# Mutating a minibinder against an Atopomonas hussainii acetyltransferase

The target was the acetyltransferase (GNAT) domain-containing protein from Atopomonas hussainii.

Target sequence: MDLRPLTPANLPAAKALLASAFAADPTHRWLLQAERPGYAQRLNAYLHAYLTYHQSAGLPTLALFSGEDLLAAAWVTPAGYQPEPQAWQALGAEIAERCGGDVLPRLAQLFAFAEQAPHANDYSCLEFIAVSPAAQGQGLGQQLLKVVQQNTPNGLQLMTGNPRAAAFYQRQGFVSWASCKTAEVTQVGFLRG

Starting binder sequence: GVYFDIYNPQTNTVYYFYYDEDTGELYVEKKDLDTGELVRDKENEEKNKSLIPWLDIYLRLLR

The predicted pose of the binder on its target:
């Protein structure tokens, strides 16, 4: 098994990995209005926009491969990162165009919540983590998370609206610092030093 | 404008966010629920300035 960053050639596989992981994810379902037709299409467009932005901004990734098969991946925003204004505005415009404008105030609420974290500027942020369905049940999520933590010695933070994910992070030694309710979904912020 | 709020149970504080598309400004107030004190939170206005372009895009699409 190889542990290495994602490359541009990996983008289709990375999108498929996250789309599978987030198909039933409460936060993304709320964000992208899953009660309306076309959720899968909006989710794929949202993930394409963000993953392209993350890559173009040179932000860190870490992935587990078996040969050329992508098994698991994580996306991290380093502590103190400031979005470049033009690229950031273009990301918002693409999301609004492809996913609908209502996504933007919902994302703004999530980002504002993240900024309330005690270490919002000191800790790196785990934006996404997922394990391929074919590779689940082998502890790969825990394994990948431990390496991400080793690579983020100042601390790591994240949020999730998925109760199973919240339970997983608690077992990995993350401590909740707050929650906020976004409609029927409770977002919980977690941190670990 | 666009309104939303955030509650932090560790400090028992609510943060009220308002973006005014006419001025281009983001206003934030925080309320301590133990004392009832409500004050302008300029720190959070500054921390969240990156949200302004996205809230502006949203509101312009409604016109």
């Amino acid at each position: 098994m190889d542990l290495r960053p994602l490359t541009p050639a990996n983008l289709p596989a990375a999108k498929a990995l996250l789309a599978s992981a987030f198909a039933a994810d409460p936060t993304h379902r709320w964000l992208l209005q899953a009660e309306r037709p076309g959720y899968a299409q909006r989710l794929n467009a949202y993930l394409h926009a963000y993953l392209t932005y993350h890559q173009s901004a040179g932000l860190p990734t870490l992935a587990l491969f078996s040969g050329e098969d992508l098994l698991a991946a994580a996306w991290v925003t380093p502590a103190g990162y400031q979005p470049e204004p033009q690229a950031w505005q273009a990301l918002g415009a693409e999301i609004a165009e492809r996913c609908g404008g209502d996504v933007l105030p919902r994302l703004a609420q999530l980002f504002a919540f993240a900024e309330q974290a005690p270490h919002a500027n000191d800790y790196s942020c785990l934006e996404f983590i997922a394990v391929s369905p074919a590779a689940q049940g082998q502890g790969l999520g825990q394994q990948l998370l431990k390496v991400v933590q080793q690579n983020t010695p100042n601390g790591l933070q994240l949020m999730t609206g998925n109760p199973r994910a919240a339970a997983f992070y608690q077992r990995q030694g993350f401590v909740s610092w707050a929650s906020c309710k976004t409609a029927e979904v409770t977002q919980v912020g977690f941190l670990r030093g | 404008g666009v309104y939303f709020d955030i509650y932090n149970p560790q400090t028992n504080t609510v943060y009220y966010f308002y973006y005014d598309e006419d001025t281009g400004e983001l206003y934030v107030e925080k309320k301590d629920l133990d004392t009832g004190e409500l004050v302008r939170d300029k720190e959070n206005e500054e921390k969240n300035k990156s949200l302004i372009p996205w809230l502006d895009i949203y509101l312009r699409l409604l016109r």

All structures and binding effects described here were predicted by computation, not measured.

## The binder's helix and first strand

Variant p.Ser50Pro was predicted to bind about as well as its parent, the starting design. In the binder's helix, proline gave up serine's packing against target Trp88 but kept the backbone hydrogen bond to it, suggesting that the packing contributed little. Serine stayed.

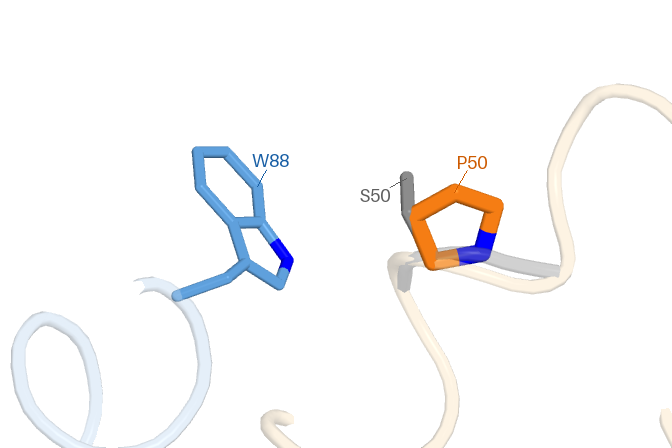
Binder mutation p.Ser50Pro beside target Trp88, with the old side chain gray, the new one orange and target residues blue. Each close-up shows one of several predicted models, with close polar atoms joined by dashes; a bond that most other predictions lack is treated as absent in the text.

The affinity of the p.Asp5Glu, p.Asn44Gln variant was predicted to rise above the parent's. On the first strand, Glu5 formed a backbone hydrogen bond to target Gln109, which aspartate had only brushed. In the helix, Gln44 lost asparagine's hydrogen bond to target Gln116 and only grazed Ala112, Glu115 and Gln116. These contacts offered no clear explanation, and neither mutation could be credited alone. Both entered the new parent.

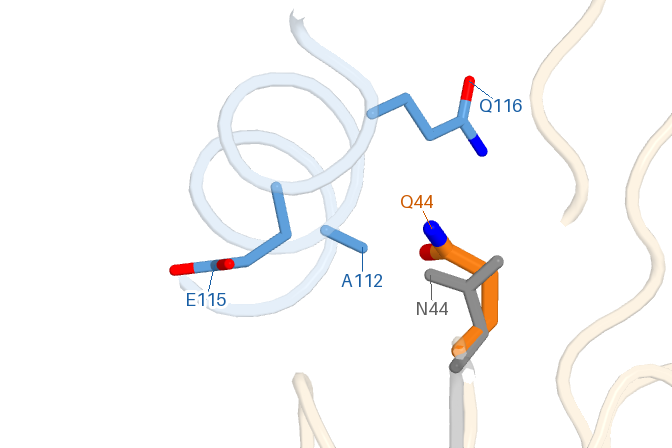
Mutation p.Asn44Gln with target Ala112, Glu115 and Gln116.

Against that parent, p.Ile6Tyr likely lost on binding. Isoleucine, on the first strand, had packed against target Ala112 and Phe113. Tyrosine kept both, reached Gln116 and Cys180, and hydrogen-bonded to Gln116 and the Ala112 backbone. The richer contacts did not account for the loss; perhaps accommodating a large ring with a polar tip cost more than it returned. Isoleucine was retained.

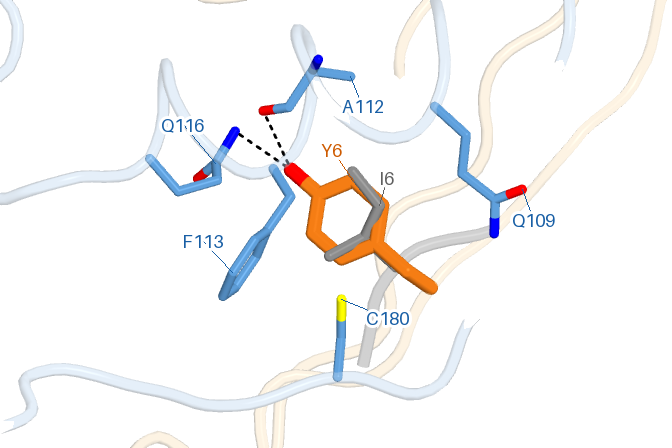
Mutation p.Ile6Tyr with target Gln109, Ala112, Phe113, Gln116 and Cys180.

With p.Tyr58Phe, the binder was likely on par with the parent. Either ring, projecting from the binder's helix, lay against target Gly101, Asp102 and Pro105, so the hydroxyl appeared dispensable. The parent remained unchanged.

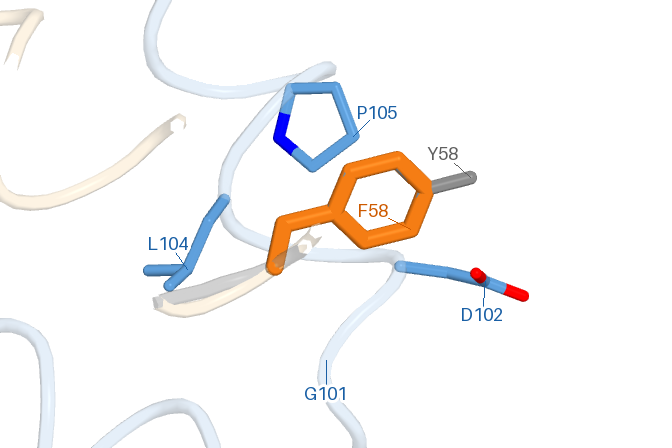
Mutation p.Tyr58Phe with target Gly101, Asp102, Leu104 and Pro105.

## The first strand, its loop and the target's helices

The variant combining p.Ile6Tyr and p.Tyr7Asn behaved as a compromised binder in the predictions. Tyr6 made the same contacts as before, while its strand neighbor Asn7, like the tyrosine it replaced, hardly reached target Ser179 and Cys180. Because p.Ile6Tyr had already lost on its own, it was the likelier cause. Neither mutation was kept.

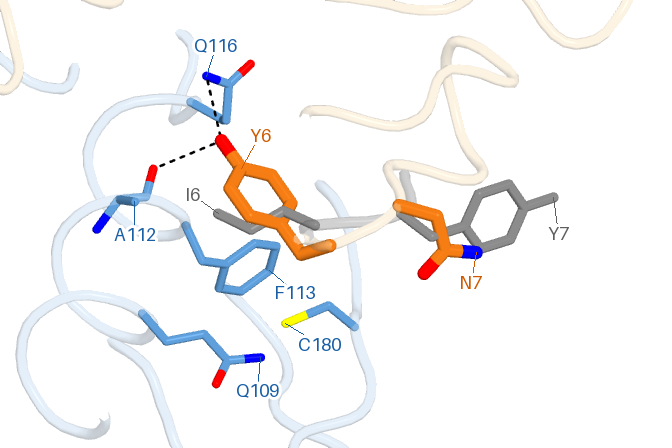
Mutations p.Ile6Tyr and p.Tyr7Asn with target Gln109, Ala112, Phe113, Gln116 and Cys180.

The p.Gln10Glu variant's predicted affinity stayed level with the parent's. In the binder's loop, glutamine had rested on target Trp177 and Ala178, whereas glutamate held only Ala178. This site seemed to tolerate both a negative charge and less packing, but the mutation was not adopted.

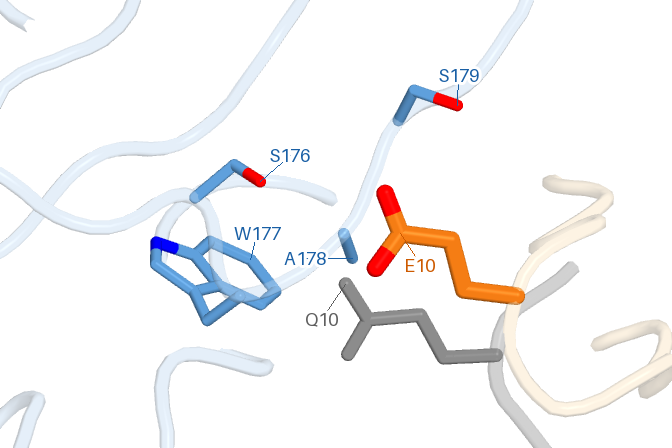
Mutation p.Gln10Glu with target Ser176, Trp177, Ala178 and Ser179.

Against the parent, p.Ile6Leu likely tied on binding. Leucine covered target Ala112 and Phe113 as isoleucine had, consistent with a nonpolar patch suited to a medium aliphatic side chain. Binder Glu5 lost its backbone hydrogen bond to target Gln109 at no evident cost. Ile6 stayed.

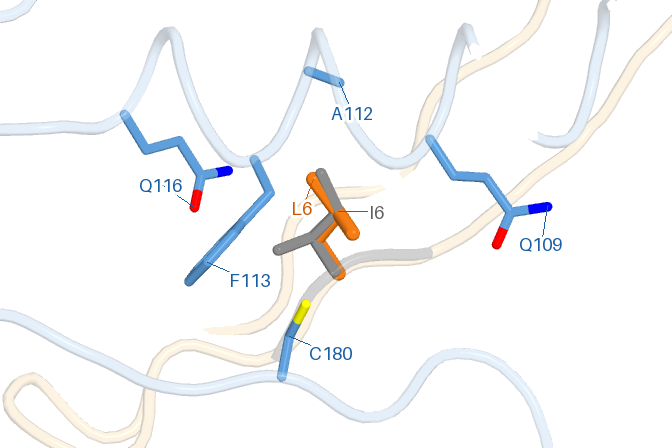
Mutation p.Ile6Leu with target Gln109, Ala112, Phe113, Gln116 and Cys180.

Pairing p.Ile6Tyr with p.Trp54Leu gave what was likely a far poorer binder than the parent. From the binder's helix, Trp54 had hydrogen-bonded to the backbone of target Trp88 and nestled among Trp88, Leu91, Gly92, Leu104, Leu107 and Phe111. Leucine, smaller and lacking a side-chain donor, reached only Trp88 and Phe111. The binder shifted position, leaving Tyr6 against target Phe113 and Gln116. Since p.Ile6Tyr alone had cost less, underfilling this hydrophobic pocket probably deepened the loss. Both mutations were dropped.

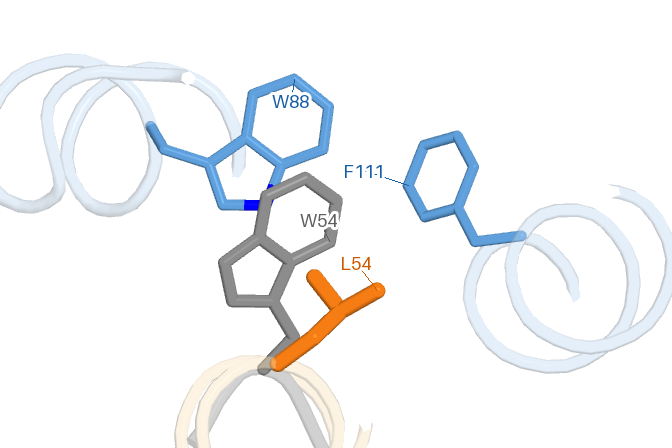
Mutation p.Trp54Leu with target Trp88 and Phe111, the old binder laid onto the new pose.

## The binder's sheet and helix around target Ala112

Variant p.Phe4His was modelled as a severely compromised binder. On the first strand, phenylalanine had spanned target Ala108, Gln109 and Ala112. Histidine stayed against Gln109 and hydrogen-bonded to its backbone, but left both alanines. Small alanine side chains make a shallow, nonpolar surface that a hydrophobic ring can cover, and a polar contact apparently could not replace that cover. Phe4 remained.

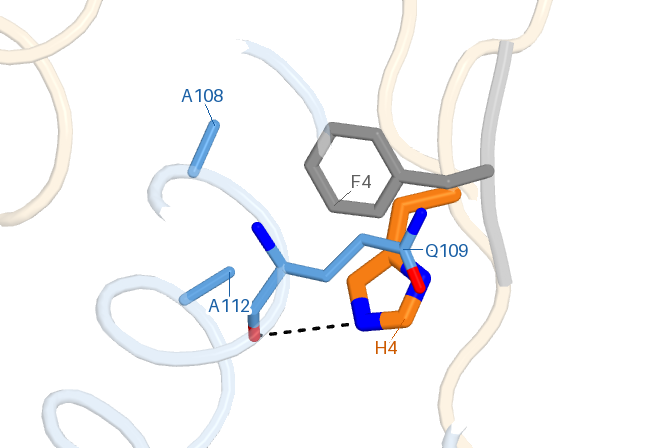
Mutation p.Phe4His with target Ala108, Gln109 and Ala112.

The affinity of the p.Phe17His, p.Lys47Arg, p.Leu61Ile variant probably sank below the parent's. On the second strand, His17 only skimmed target Ala112, where phenylalanine had packed. In the helix, Arg47 kept lysine's contact with target Glu115 and added a hydrogen bond to its backbone, while residue 61 remained marginal to target Ala96 and Gly101. Uncovering Ala112 was a plausible cause, though the mutations were not separated. None was kept.

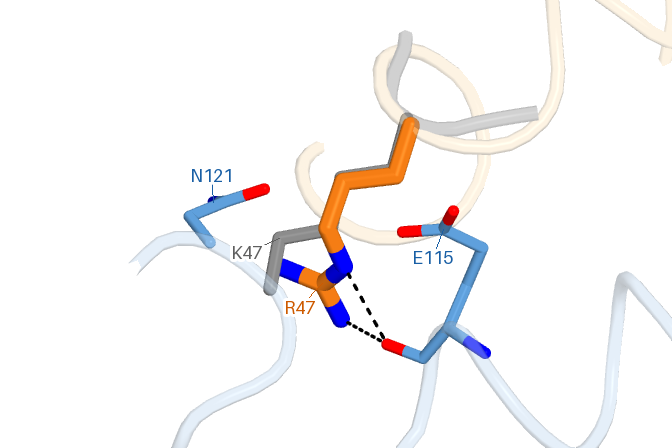
Mutation p.Lys47Arg with target Glu115 and Asn121.

Against the parent, p.Phe17Gln likely lost on binding. Like histidine, glutamine made only glancing contact with target Ala112. Here position 17 changed alone, which strengthened the inference that it needed a hydrophobic side chain able to reach that alanine. Phenylalanine stayed.

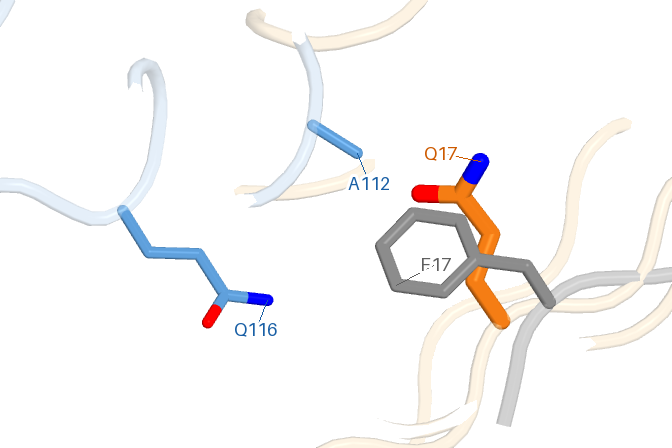
Mutation p.Phe17Gln with target Ala112 and Gln116.

With p.Ser50Phe, the design was likely a better binder than the parent. Serine had contacted only target Trp88. Phenylalanine preserved that packing and the backbone hydrogen bond, and extended to target Phe111 and Glu115. The ring probably buried aromatic surface that neither serine nor proline could cover. This variant became the parent.

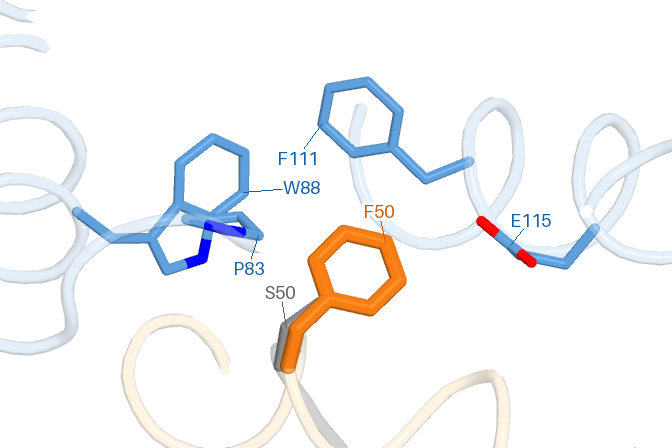
Mutation p.Ser50Phe with target Pro83, Trp88, Phe111 and Glu115.

## The target's strand and neighboring helices

The variant carrying p.Pro9Ser, p.Gln10Gly and p.Glu25Lys behaved as an improved binder in the predictions. In the binder's loop, Pro9 had scarcely met target Ser179. Ser9 hydrogen-bonded to both its backbone and its side chain, including a backbone-to-backbone link. Gly10 largely gave up the packing on target Trp177 and Ala178, and binder Asn8 gained a hydrogen bond to target Gln116. Residue 25, on the third strand, had no stable target contact in either form.

Proline lacks a backbone NH, so replacing it beside a flexible glycine may have let the loop pair with the target's strand. No mutation was tested alone, and all three passed into the new parent.

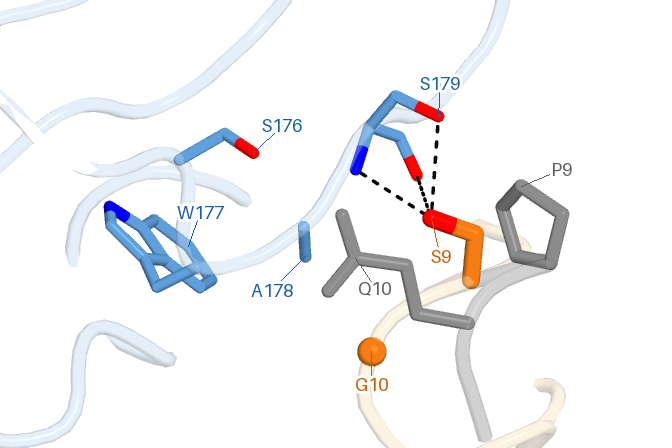
Mutations p.Gln10Gly and p.Pro9Ser with target Ser176, Trp177, Ala178 and Ser179.

The predicted affinity of the p.Ile6Leu, p.Leu51Ala, p.Leu61Ile variant fell below the parent's. Leu6 kept target Ala112, Phe113 and Cys180 but lost Gln109, and Ile61 drifted out of an already faint contact. In the binder's helix, Leu51 had packed against target Ala108 and Phe111, whereas alanine only brushed Ala108. As p.Ile6Leu had tied in an earlier parent, the gap at position 51 was the leading suspect. The parent stood.

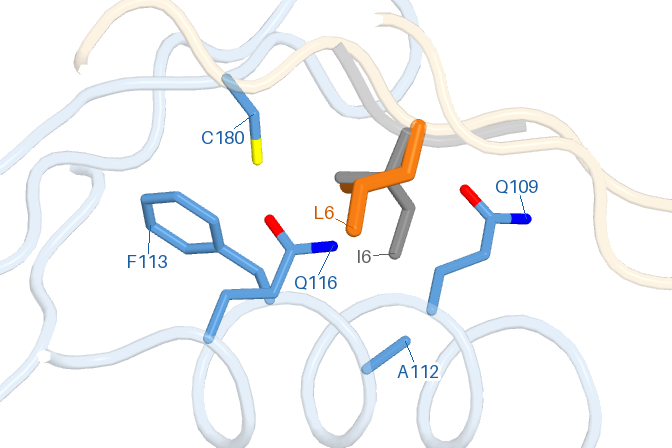
Mutation p.Ile6Leu with target Gln109, Ala112, Phe113, Gln116 and Cys180.

Against the parent, p.Asn8Trp with p.Ser9Ile likely lost on binding. At the end of the first strand, Trp8 traded a hydrogen bond to target Gln116 for packing on Phe113, Gln116, Trp177 and Ala178. Ile9 lay against target Ser179 and Cys180, keeping the backbone pairing with Ser179 but not serine's other hydrogen bonds. Hydrophobic bulk seemed a poor exchange for these polar contacts, although either mutation could have been responsible. Both were discarded.

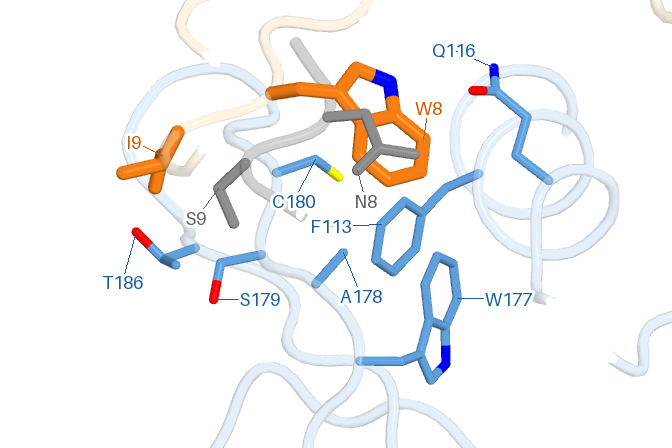
Mutations p.Asn8Trp and p.Ser9Ile with target Phe113, Gln116, Trp177, Ala178, Ser179, Cys180 and Thr186.

With p.Tyr58Gln, the design was likely a poorer binder than the parent. Glutamine held on to target Pro105 but no longer covered Gly101 and Asp102. Given phenylalanine's earlier tie, the flat aromatic ring appeared to be what this surface required. Tyr58 was retained.

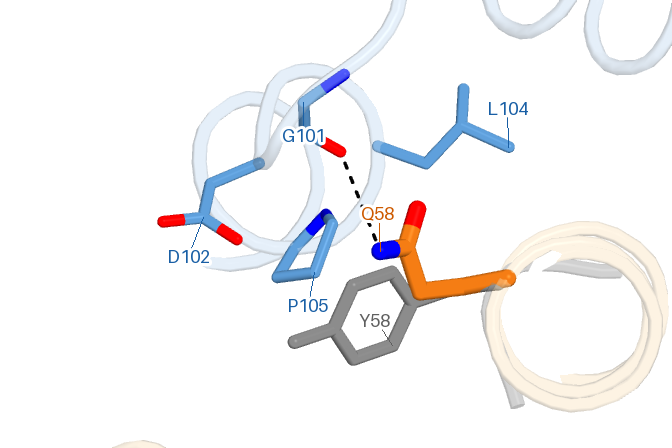
Mutation p.Tyr58Gln with target Gly101, Asp102, Leu104 and Pro105.

## The pocket beside target Trp88

The variant combining p.Asn48His, p.Trp54Arg and p.Ile57Leu was modelled as a severely compromised binder. It could not be placed reliably on the target, so its contacts were unknown. In the parent's helix, Asn48 had rested on target Ala112 and Glu115, Ile57 on Gly92, Ala93 and Leu104, and Trp54 in the hydrophobic pocket. Putting charged arginine at that pocket was the most plausible cause, though an unproven one. The mutations were set aside.

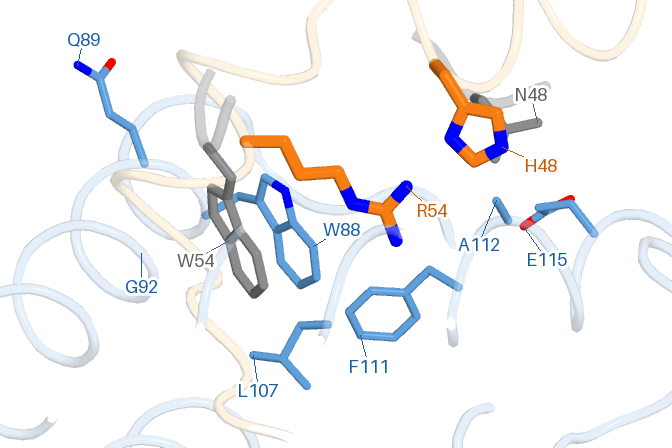
Mutations p.Trp54Arg and p.Asn48His with target Trp88, Gln89, Gly92, Leu107, Phe111, Ala112 and Glu115, the variant laid onto the earlier design's pose.

The affinity of the p.Tyr7Met, p.Ser9Leu, p.Trp54Tyr variant probably sank below the parent's. Met7 stayed at the fringe of the interface. Leu9 packed on target Ser179 and kept the backbone pairing but, like isoleucine, lost serine's other hydrogen bonds. Tyr54 hydrogen-bonded to the backbones of target Trp88 and Gly92 and retained the pocket contacts except Leu91. The missing hydroxyl at 9, the smaller ring at 54, or both may have mattered. The parent was kept.

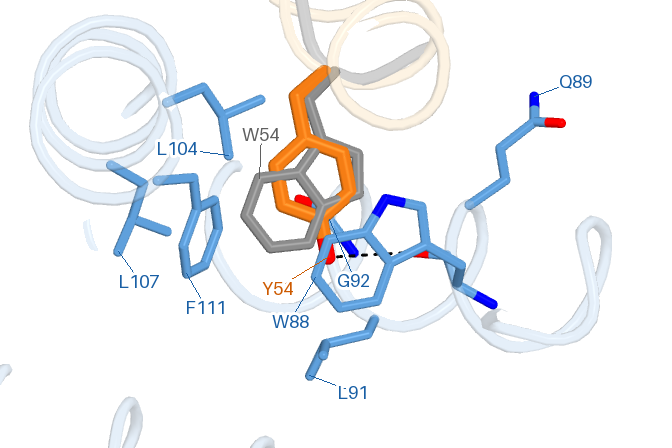
Mutation p.Trp54Tyr with target Trp88, Gln89, Leu91, Gly92, Leu104, Leu107 and Phe111.

## What this target wants from a binder

The best design carried p.Asp5Glu, p.Pro9Ser, p.Gln10Gly, p.Glu25Lys, p.Asn44Gln and p.Ser50Phe. It was predicted to bind far better than the starting design, through a confidently modelled interface.

Final binder sequence: GVYFEIYNSGTNTVYYFYYDEDTGKLYVEKKDLDTGELVRDKEQEEKNKFLIPWLDIYLRLLR

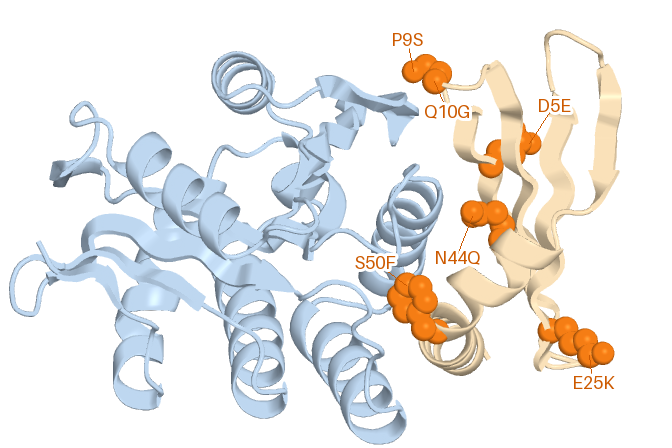
The whole final complex, with the target pale blue, the binder pale orange and side chains that differ from the start as orange spheres.

Along the binder's helix, the predictions favored large hydrophobic side chains: Trp54 in the pocket between target Trp88 and Phe111, Phe50 against those same aromatics, and tyrosine or phenylalanine at 58 over target Gly101, Asp102 and Pro105. Leu51 and Trp54 were only ever replaced alongside other residues, but every such variant had lower predicted affinity.

On the binder's sheet, they favored Phe4 and Phe17 covering target Ala112, with isoleucine or leucine at 6 against Phe113. In and beside the loop, they leaned toward small polar residues, with Asn8 hydrogen-bonding to target Gln116 and Ser9 to Ser179, although that evidence also came from combined mutations.

The predictions argued against polar replacements for the rings at 4, 17 and 58, tyrosine at 6, hydrophobic bulk at 8 and 9, a shortened side chain at 51, and smaller or charged residues at 54. They favored keeping the target's nonpolar surface snugly covered over adding hydrogen bonds at its expense.